# Mutating a minibinder against a Eubacteriales SGNH hydrolase-type esterase

The target is an SGNH hydrolase-type esterase domain-containing protein from Eubacteriales.

Target sequence: MKKRILCFGDSLTWGADPTDIARFGEEDRWPMVLQHELGDGYQIIEEGQCGRTIATDDPAEGEKNGIKYILPCMESHDPFDLLIIMLGTNDCKCKFGYPAFEIAGEMREFIEKVLAFNRFRCNDRFKVLLMSPPVISEAIKDSWLGESFGYESSIKKSAGLAEWYKKIADMYGCLFLNAAEYAKTSEKDGIHMDPEEHRKLGRAVADHIKNVIRL

Starting minibinder: MSEREERIEELRELVRELLEEIIEEGGPDISPEEAWDLFEEYLDERPEIDPDFKPEVFAIFQDLYFELKQ

In silico complex, binder last:
Amino acid sequence: MKKRILCFGDSLTWGADPTDIARFGEEDRWPMVLQHELGDGYQIIEEGQCGRTIATDDPAEGEKNGIKYILPCMESHDPFDLLIIMLGTNDCKCKFGYPAFEIAGEMREFIEKVLAFNRFRCNDRFKVLLMSPPVISEAIKDSWLGESFGYESSIKKSAGLAEWYKKIADMYGCLFLNAAEYAKTSEKDGIHMDPEEHRKLGRAVADHIKNVIRL
Amino acid sequence: MSEREERIEELRELVRELLEEIIEEGGPDISPEEAWDLFEEYLDERPEIDPDFKPEVFAIFQDLYFELKQ
């Protein structure tokens, strides 16, 4: 029976091209690179959405509040063996005014909701991997995304997420991976990843699953 | 008031007292990262606090940190 892995995230998981926000093909976007690296014993379920936040409504993006969708999403894909969460980049937008600590508070609430579902609906069947996203780079200063992310102010927020996500993962017994150790954001927009960075991330997640999680 | 509610109220008082002490010693500009690291160190040294309450302590810490920094 295949091991099923639900990848829940934003545009970084959806595979947004930093040049035009078109979607990368399956050979490039990291969840499908992960599928290739793991092989036919695994099934990757993609649930990335551009503009998705952890727990904040954003009317400009529409129905992109992650915490409002995660429960029906998990139910639709039940059963699965691993949930991978990579969110927080969009929560760095200037209009929200959140420091990294408040974004971490959103993630704590998100994780609590996920774990309650696992316990009461799934008998604790699936594991959770919390991933902190790649850090917003200096390229944000000259990016078309600069204004919405507050230019370099978003760099500090995004860089602060990994430390807090590690603490949350430890407190709740989740697995942790810092994506920024393996992939960089693109010089083109400061936020999204170029194809080679997507491939590096997909390989790193595959290695983590095989050698650390042992799903 | 239930036993659980009384427990949470006790935790809230403890978190407030320790956080006030940490802010007083570290100054008004202490970062939440630095404050939590010090606070967690205190918690790890206290056998009367069940580690299973750490997520609730973190939620209380977050609420009180913003309250006390106003």
């Amino acid at each position: 029976m295949k091991k099923r892995i639900l990848c829940f995230g934003d545009s970084l998981t959806w595979g947004a091209d930093p040049t035009d926000i078109a979607r990368f093909g399956e050979e490039d976007r990291w969840p499908m690179v992960l599928q290739h690296e793991l092989g036919d014993g695994y099934q990757i379920i993609e649930e990335g959405q551009c503009g998705r936040t952890i727990a904040t409504d954003d009317p400009a993006e529409g129905e992109k509040n992650g915490i409002k969708y995660i429960l029906p999403c998990m139910e639709s894909h039940d059963p699965f063996d691993l949930l991978i969460i990579m969110l927080g980049t969009n929560d760095c937008k200037c209009k929200f005014g959140y420091p990294a600590f408040e974004i971490a508070g959103e993630m704590r609430e998100f994780i609590e909701k996920v774990l309650a579902f696992n316990r009461f609906r799934c008998n604790d069947r699936f594991k959770v991997l919390l991933m902190s996203p790649p850090v917003i780079s200096e390229a944000i200063k000259d990016s078309w995304l600069g204004e919405s992310f507050g230019y370099e102010s978003s760099i500090k927020k995004s860089a602060g997420l990994a430390e807090w996500y590690k603490k949350i993962a430890d407190m709740y017994g989740c697995l942790f991976l810092n994506a920024a150790e393996y992939a960089k954001t693109s010089e083109k927009d400061g936020i999204h990843m170029d194809p080679e960075e997507h491939r590096k991330l997909g390989r790193a997640v595959a290695d983590h699953i095989k050698n650390v999680i042992r799903l | 008031m239930s036993e659980r509610e009384e427990r949470i109220e006790e935790l809230r008082e403890l978190v407030r007292e320790l956080l006030e002490e940490i802010i007083e010693e570290g100054g008004p500009d202490i970062s939440p990262e630095e404050a939590w690291d010090l606070f967690e160190e205190y918690l790890d040294e206290r056998p009367e606090i069940d580690p299973d309450f750490k997520p609730e302590v973190f939620a209380i810490f977050q609420d009180l940190y913003f309250e006390l920094k106003q």

All structures and outcomes here are computed predictions, not measurements.

## Binder helix 3

Trial 1 makes Gln62Phe in helix 3 of the starting design, which has no reliable pose from which to read contacts. The variant is predicted to associate far more readily and becomes the parent, the design that receives further mutations. Phe62 rests against target Phe101, Ala104, Gly105, Arg108 and Trp164. The small alanine and glycine probably leave a hollow that a nonpolar ring fills better than an amide.

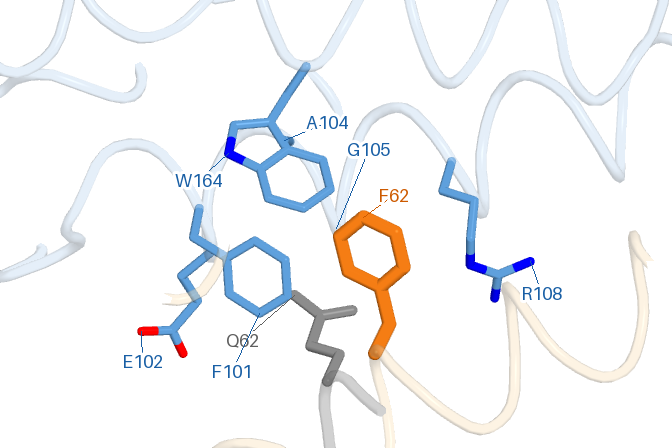
Gln62Phe beside target Phe101, Ala104, Gly105, Arg108 and Trp164, with the old side chain gray, the new one orange and target residues blue. In every panel, a dashed line is a polar contact in that particular model; some don't hold up in repeat predictions, and the text doesn't count them.

Trial 2, Phe58Lys, replaces a helix 3 ring touching target Arg108, Trp164, Lys167, Ile168, Met171 and Tyr172. It renders the binder far less potent in the prediction. No dependable pose remains, plausibly because lysine brings positive charge into a greasy patch bordered by two basic residues.

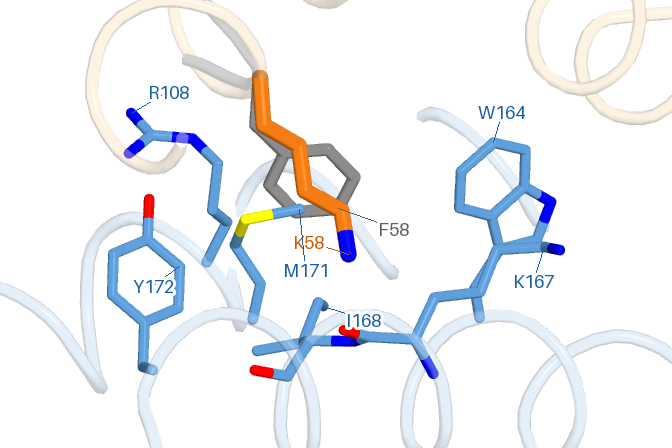
Phe58Lys laid onto the parent's pose, near target Arg108, Trp164, Lys167, Ile168, Met171 and Tyr172.

## The periphery of the interface

Trial 3, Gln70Arg, changes the binder's last residue, which has no stable target contact. The computed outcome is a large loss of binding. Arg70 makes no stable contact either, so the contacts leave this unexplained.

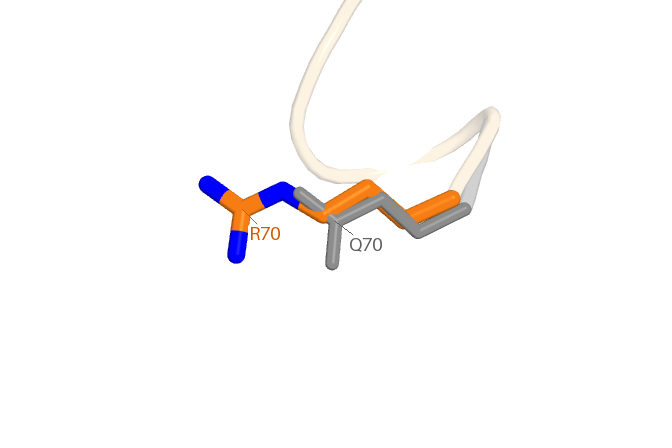
Gln70Arg, with no target residue close enough to draw.

Trial 4, Asp37Leu, removes a helix 2 carboxylate that forms a salt bridge with target Lys167. The variant is expected to associate far less readily than the parent. It has no reliable pose, perhaps because leucine is poorly suited to a polar edge beside a positive charge.

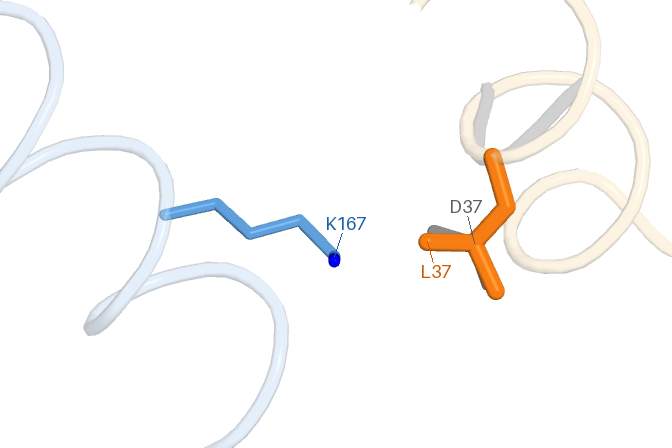
Asp37Leu laid onto the parent's pose, beside target Lys167.

Trial 5, Ile60Ala, shortens a helix 3 residue with no lasting target contact. This makes the modelled binder much less potent. Ala60 also stays clear of the target, while binder Asp63 gains a salt bridge to target Arg108 and binder Pro55 loses target Met171. Any effect appears indirect.

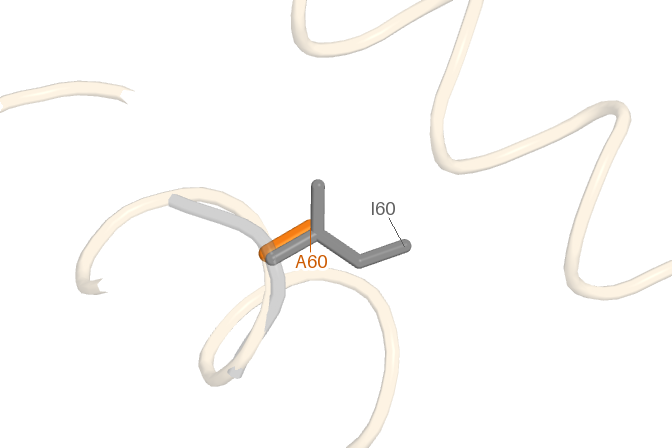
Ile60Ala, with no target residue in range.

Trial 6 is Glu6Arg + Tyr42Lys + Asp52Glu + Phe66Ile. The first three sit in helices 1, 2 and 3 without steady target contacts, while Phe66 in helix 3 touches target Phe101 and Glu102. The outcome is a predicted gain in binding, and all four pass into the parent. Ile66 keeps both contacts, so a ring seems unnecessary there. The bridge from binder Asp37 to target Lys167 disappears, suggesting that it is dispensable. No single mutation can take the credit.

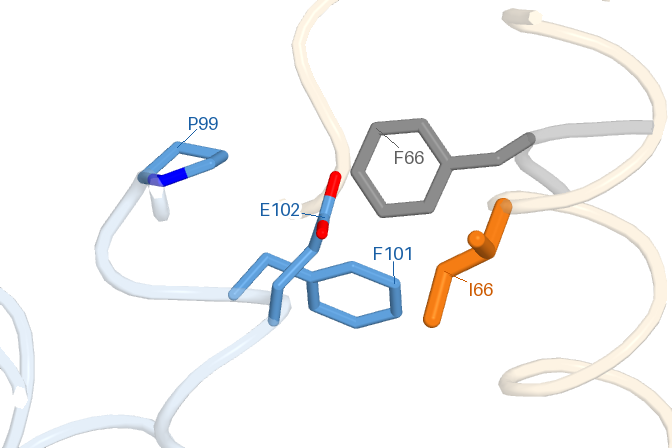
Phe66Ile beside target Pro99, Phe101 and Glu102.

## Helix 2 and the neighboring aromatic contacts

Trial 7, Pro32Lys, replaces a helix 2 residue lying against target Phe101. The variant is predicted to associate much less readily. Its pose becomes uncertain. Proline's compact ring may both cover the phenylalanine and fix the local backbone, which a flexible, charged lysine would do poorly.

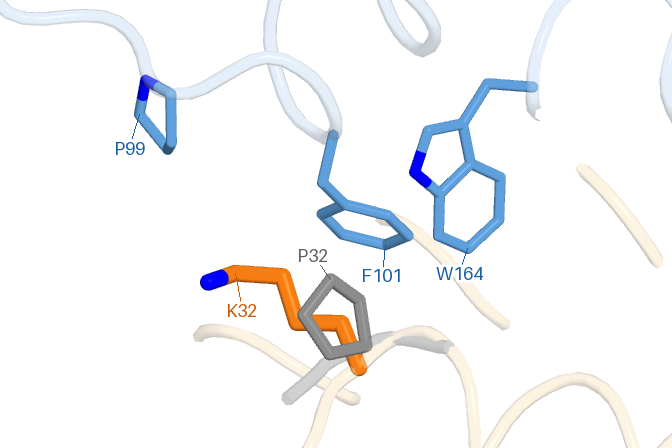
Pro32Lys near target Pro99, Phe101 and Trp164.

Trial 8 is Arg4Asp + Pro32Ala + Phe58Tyr + Phe62Glu. Arg4 in helix 1 has no steady target contact, Pro32 meets target Phe101, Phe58 covers the patch around target Ile168, and Phe62 fills the hollow at target Gly105. Together they render the binder far less potent in the model, with no trustworthy pose. Burying glutamate's charge is a likely cost, as may be tyrosine's hydroxyl, but neither is isolated.

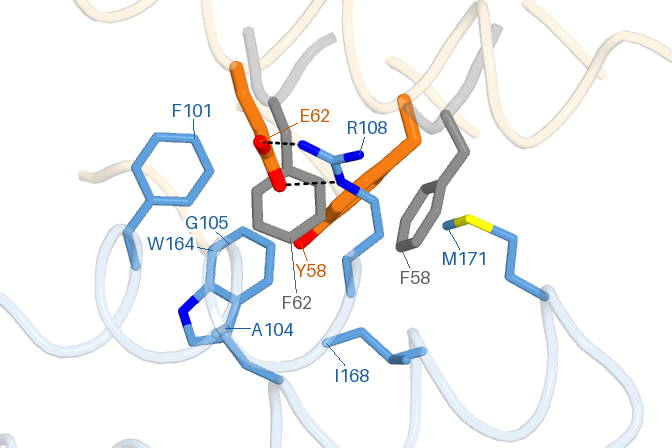
Phe58Tyr + Phe62Glu near target Phe101, Gly105, Arg108, Trp164, Ile168 and Met171.

Trial 9 is Glu33Asp + Phe62Gln. Glu33 in helix 2 leans on and hydrogen-bonds to target Trp164, close to the like charge of target Glu163, and Phe62 occupies its hollow. The predicted outcome is a large loss of binding. Asp33 keeps the same contacts. Gln62 touches target Phe101 and hydrogen-bonds to Arg108, but gives up Ala104, Gly105 and Trp164. Nearby contacts rearrange, including a new salt bridge from binder Asp63 to target Arg108. In line with trial 1, polar contacts seem a poor substitute for the ring.

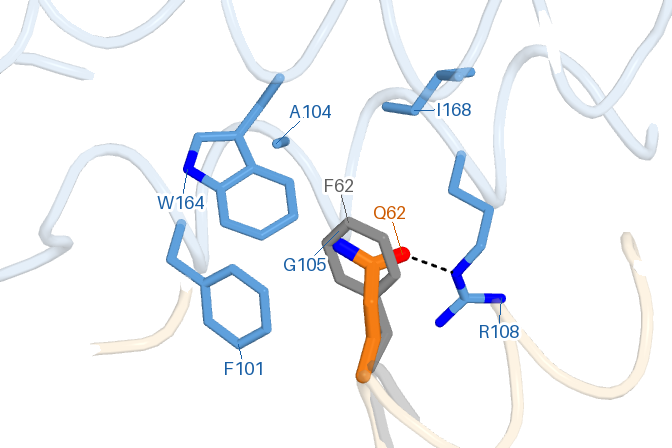
Phe62Gln beside target Phe101, Ala104, Gly105, Arg108 and Trp164.

Trial 10 is Glu33Phe + Trp36Asp + Lys54Ile + Phe62Trp. Glu33, Trp36 and Phe62 all touch target Trp164. Trp36, in helix 2, also meets target Lys167, and Lys54 in helix 3 grazes target Met171. The variant is computed to associate far less readily and has no settled pose. Tryptophan may be too large for the hollow, and Asp36 removes a broad packing surface, though the effects cannot be separated.

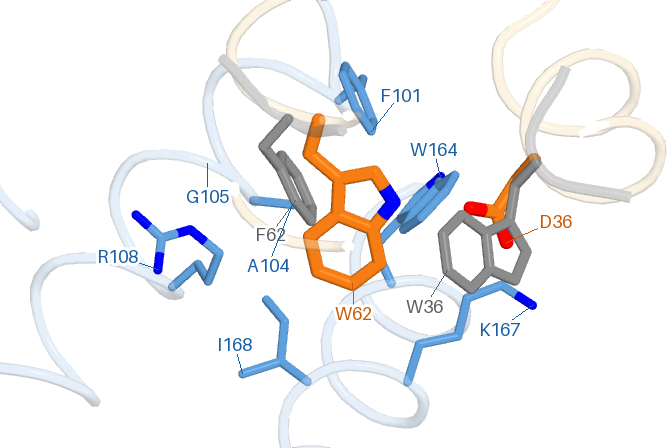
Phe62Trp + Trp36Asp laid onto the parent's pose, near target Phe101, Gly105, Arg108, Trp164 and Lys167.

Trial 11, Glu33Ile + Phe61Val, changes the hydrogen-bond partner of target Trp164 and a helix 3 ring touching target Phe101. The pair leaves the binder far less potent by prediction, without a reliable pose. Isoleucine's side chain cannot hydrogen-bond and valine has less reach than phenylalanine, so either could be responsible.

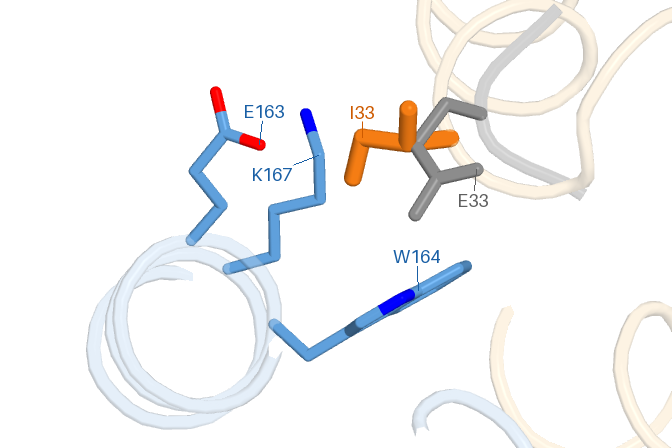
Glu33Ile near target Glu163, Trp164 and Lys167.

Trial 12 is Trp36Val + Pro55Gln + Phe58Ile + Phe62Met. It replaces three rings spanning the site from target Phe101 to Tyr172, and a helix 3 proline against target Met171 and Tyr172. The modelled outcome is a large loss of binding, with no dependable pose. All three ring replacements are hydrophobic, hinting that shape matters too, although Gln55 could also account for the loss.

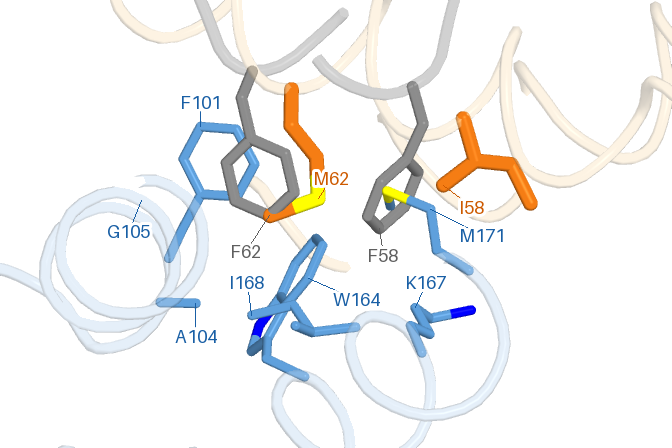
Phe62Met + Phe58Ile near target Phe101, Gly105, Trp164, Ile168 and Met171.

## Behind and along the contact helix

Trial 13, Val15Thr + Ile60Ala, changes residues in helices 1 and 3 that lack steady target contacts. The variant is predicted to associate more readily and becomes the parent. Neither new residue engages the target, so contacts do not explain the gain. Since Ile60Ala alone fares badly in trial 5, its effect apparently depends on Thr15, the trial 6 mutations, or both.

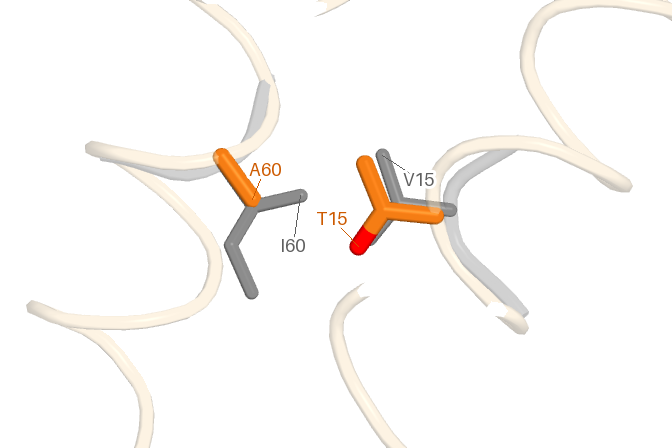
Val15Thr + Ile60Ala, with no target residue near enough to show.

Trial 14 is Arg6Glu + Lys42Arg + Glu52Asp + Phe62Gln. Of these positions only Phe62, in its hollow, steadily touches the target. The set renders the binder far less potent in the prediction. Gln62 meets target Phe101 and hydrogen-bonds to Arg108, again abandoning Ala104, Gly105 and Trp164. Among other shifts, binder Pro55 loses target Met171 and binder Phe58 loses target Tyr172. Given trials 1 and 9, the missing ring is the likeliest cause.

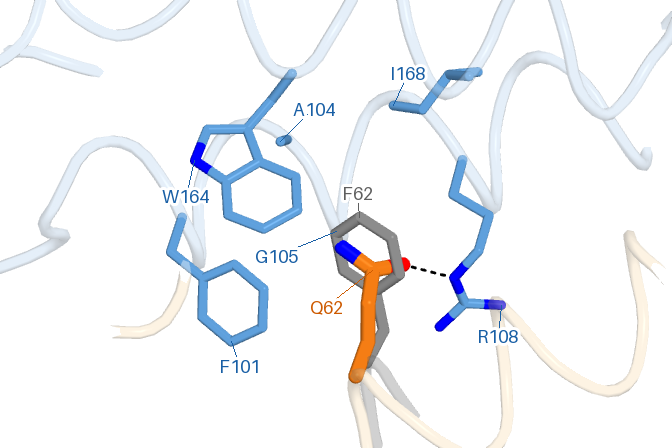
Phe62Gln near target Phe101, Ala104, Gly105, Arg108, Trp164 and Ile168.

Trial 15, Ala59Val, enlarges a helix 3 residue against target Arg108. The computed outcome is a large loss of binding. Val59 keeps that contact, so the cause is unclear. Its branched side chain may crowd the interface or suit the helix less well.

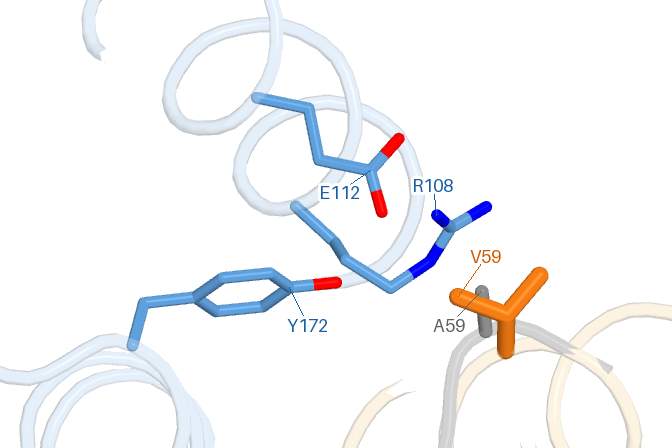
Ala59Val near target Arg108, Glu112 and Tyr172.

Trial 16, Pro55Asp, replaces the proline against target Met171 and Tyr172. The variant is expected to associate far less readily. Asp55 retains only Met171. Binder Trp36 loses target Trp164, and binder Phe58 trades target Arg108 for Trp164. A carboxylate probably suits this nonpolar edge poorly, and a new bridge from binder Asp63 to target Arg108 does not compensate.

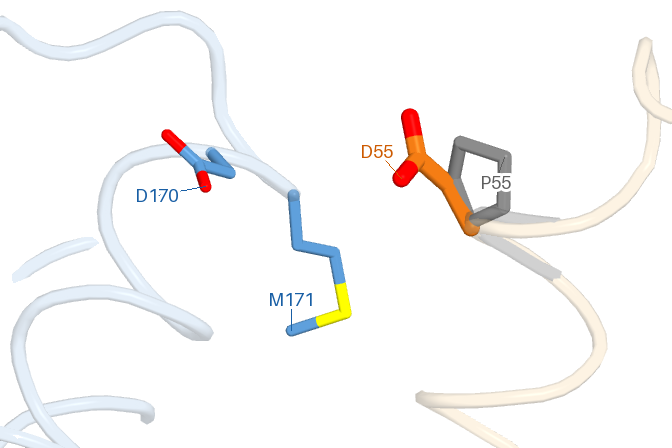
Pro55Asp near target Asp170 and Met171, with the parent laid onto the variant's pose.

## The whole interface

The best design comes from trial 13 and is predicted to bind far better than the start. It carries Glu6Arg + Val15Thr + Tyr42Lys + Asp52Glu + Ile60Ala + Gln62Phe + Phe66Ile.

Final sequence: MSERERRIEELRELTRELLEEIIEEGGPDISPEEAWDLFEEKLDERPEIDPEFKPEVFAAFFDLYIELKQ

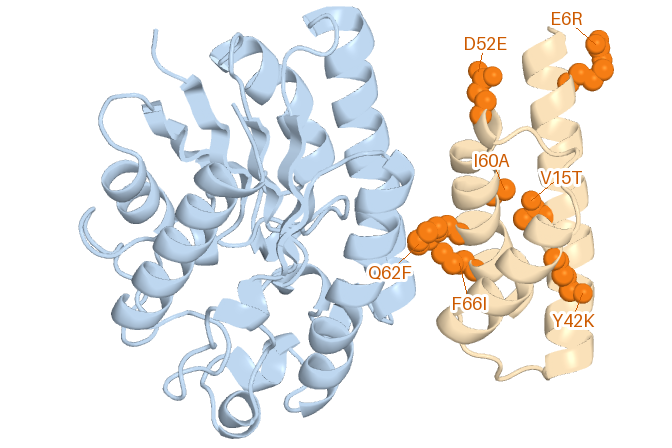
The final complex, with the target pale blue, the binder pale orange and side chains that differ from the start as orange spheres.

The predictions favor a closely fitted nonpolar face built around two binder phenylalanines. Phe62 lies over target Ala104 and Gly105, between Phe101 and Trp164, while binder Phe58 covers target Ile168, Met171 and Tyr172. Around them, single mutations support keeping proline at binder positions 32 and 55, a small alanine at 59, and aspartate over leucine at 37. Binder Glu33 and Trp36 hold target Trp164, and binder Phe61, Tyr65 and Ile66 surround target Phe101, though none of these is tested alone.

The predictions disfavor charged or polar replacements at the nonpolar contacts, extra bulk at position 59, and trading ring packing for a hydrogen bond or salt bridge to target Arg108. Positions away from the target can move predicted binding either way, so they are best judged in the sequence that will carry them.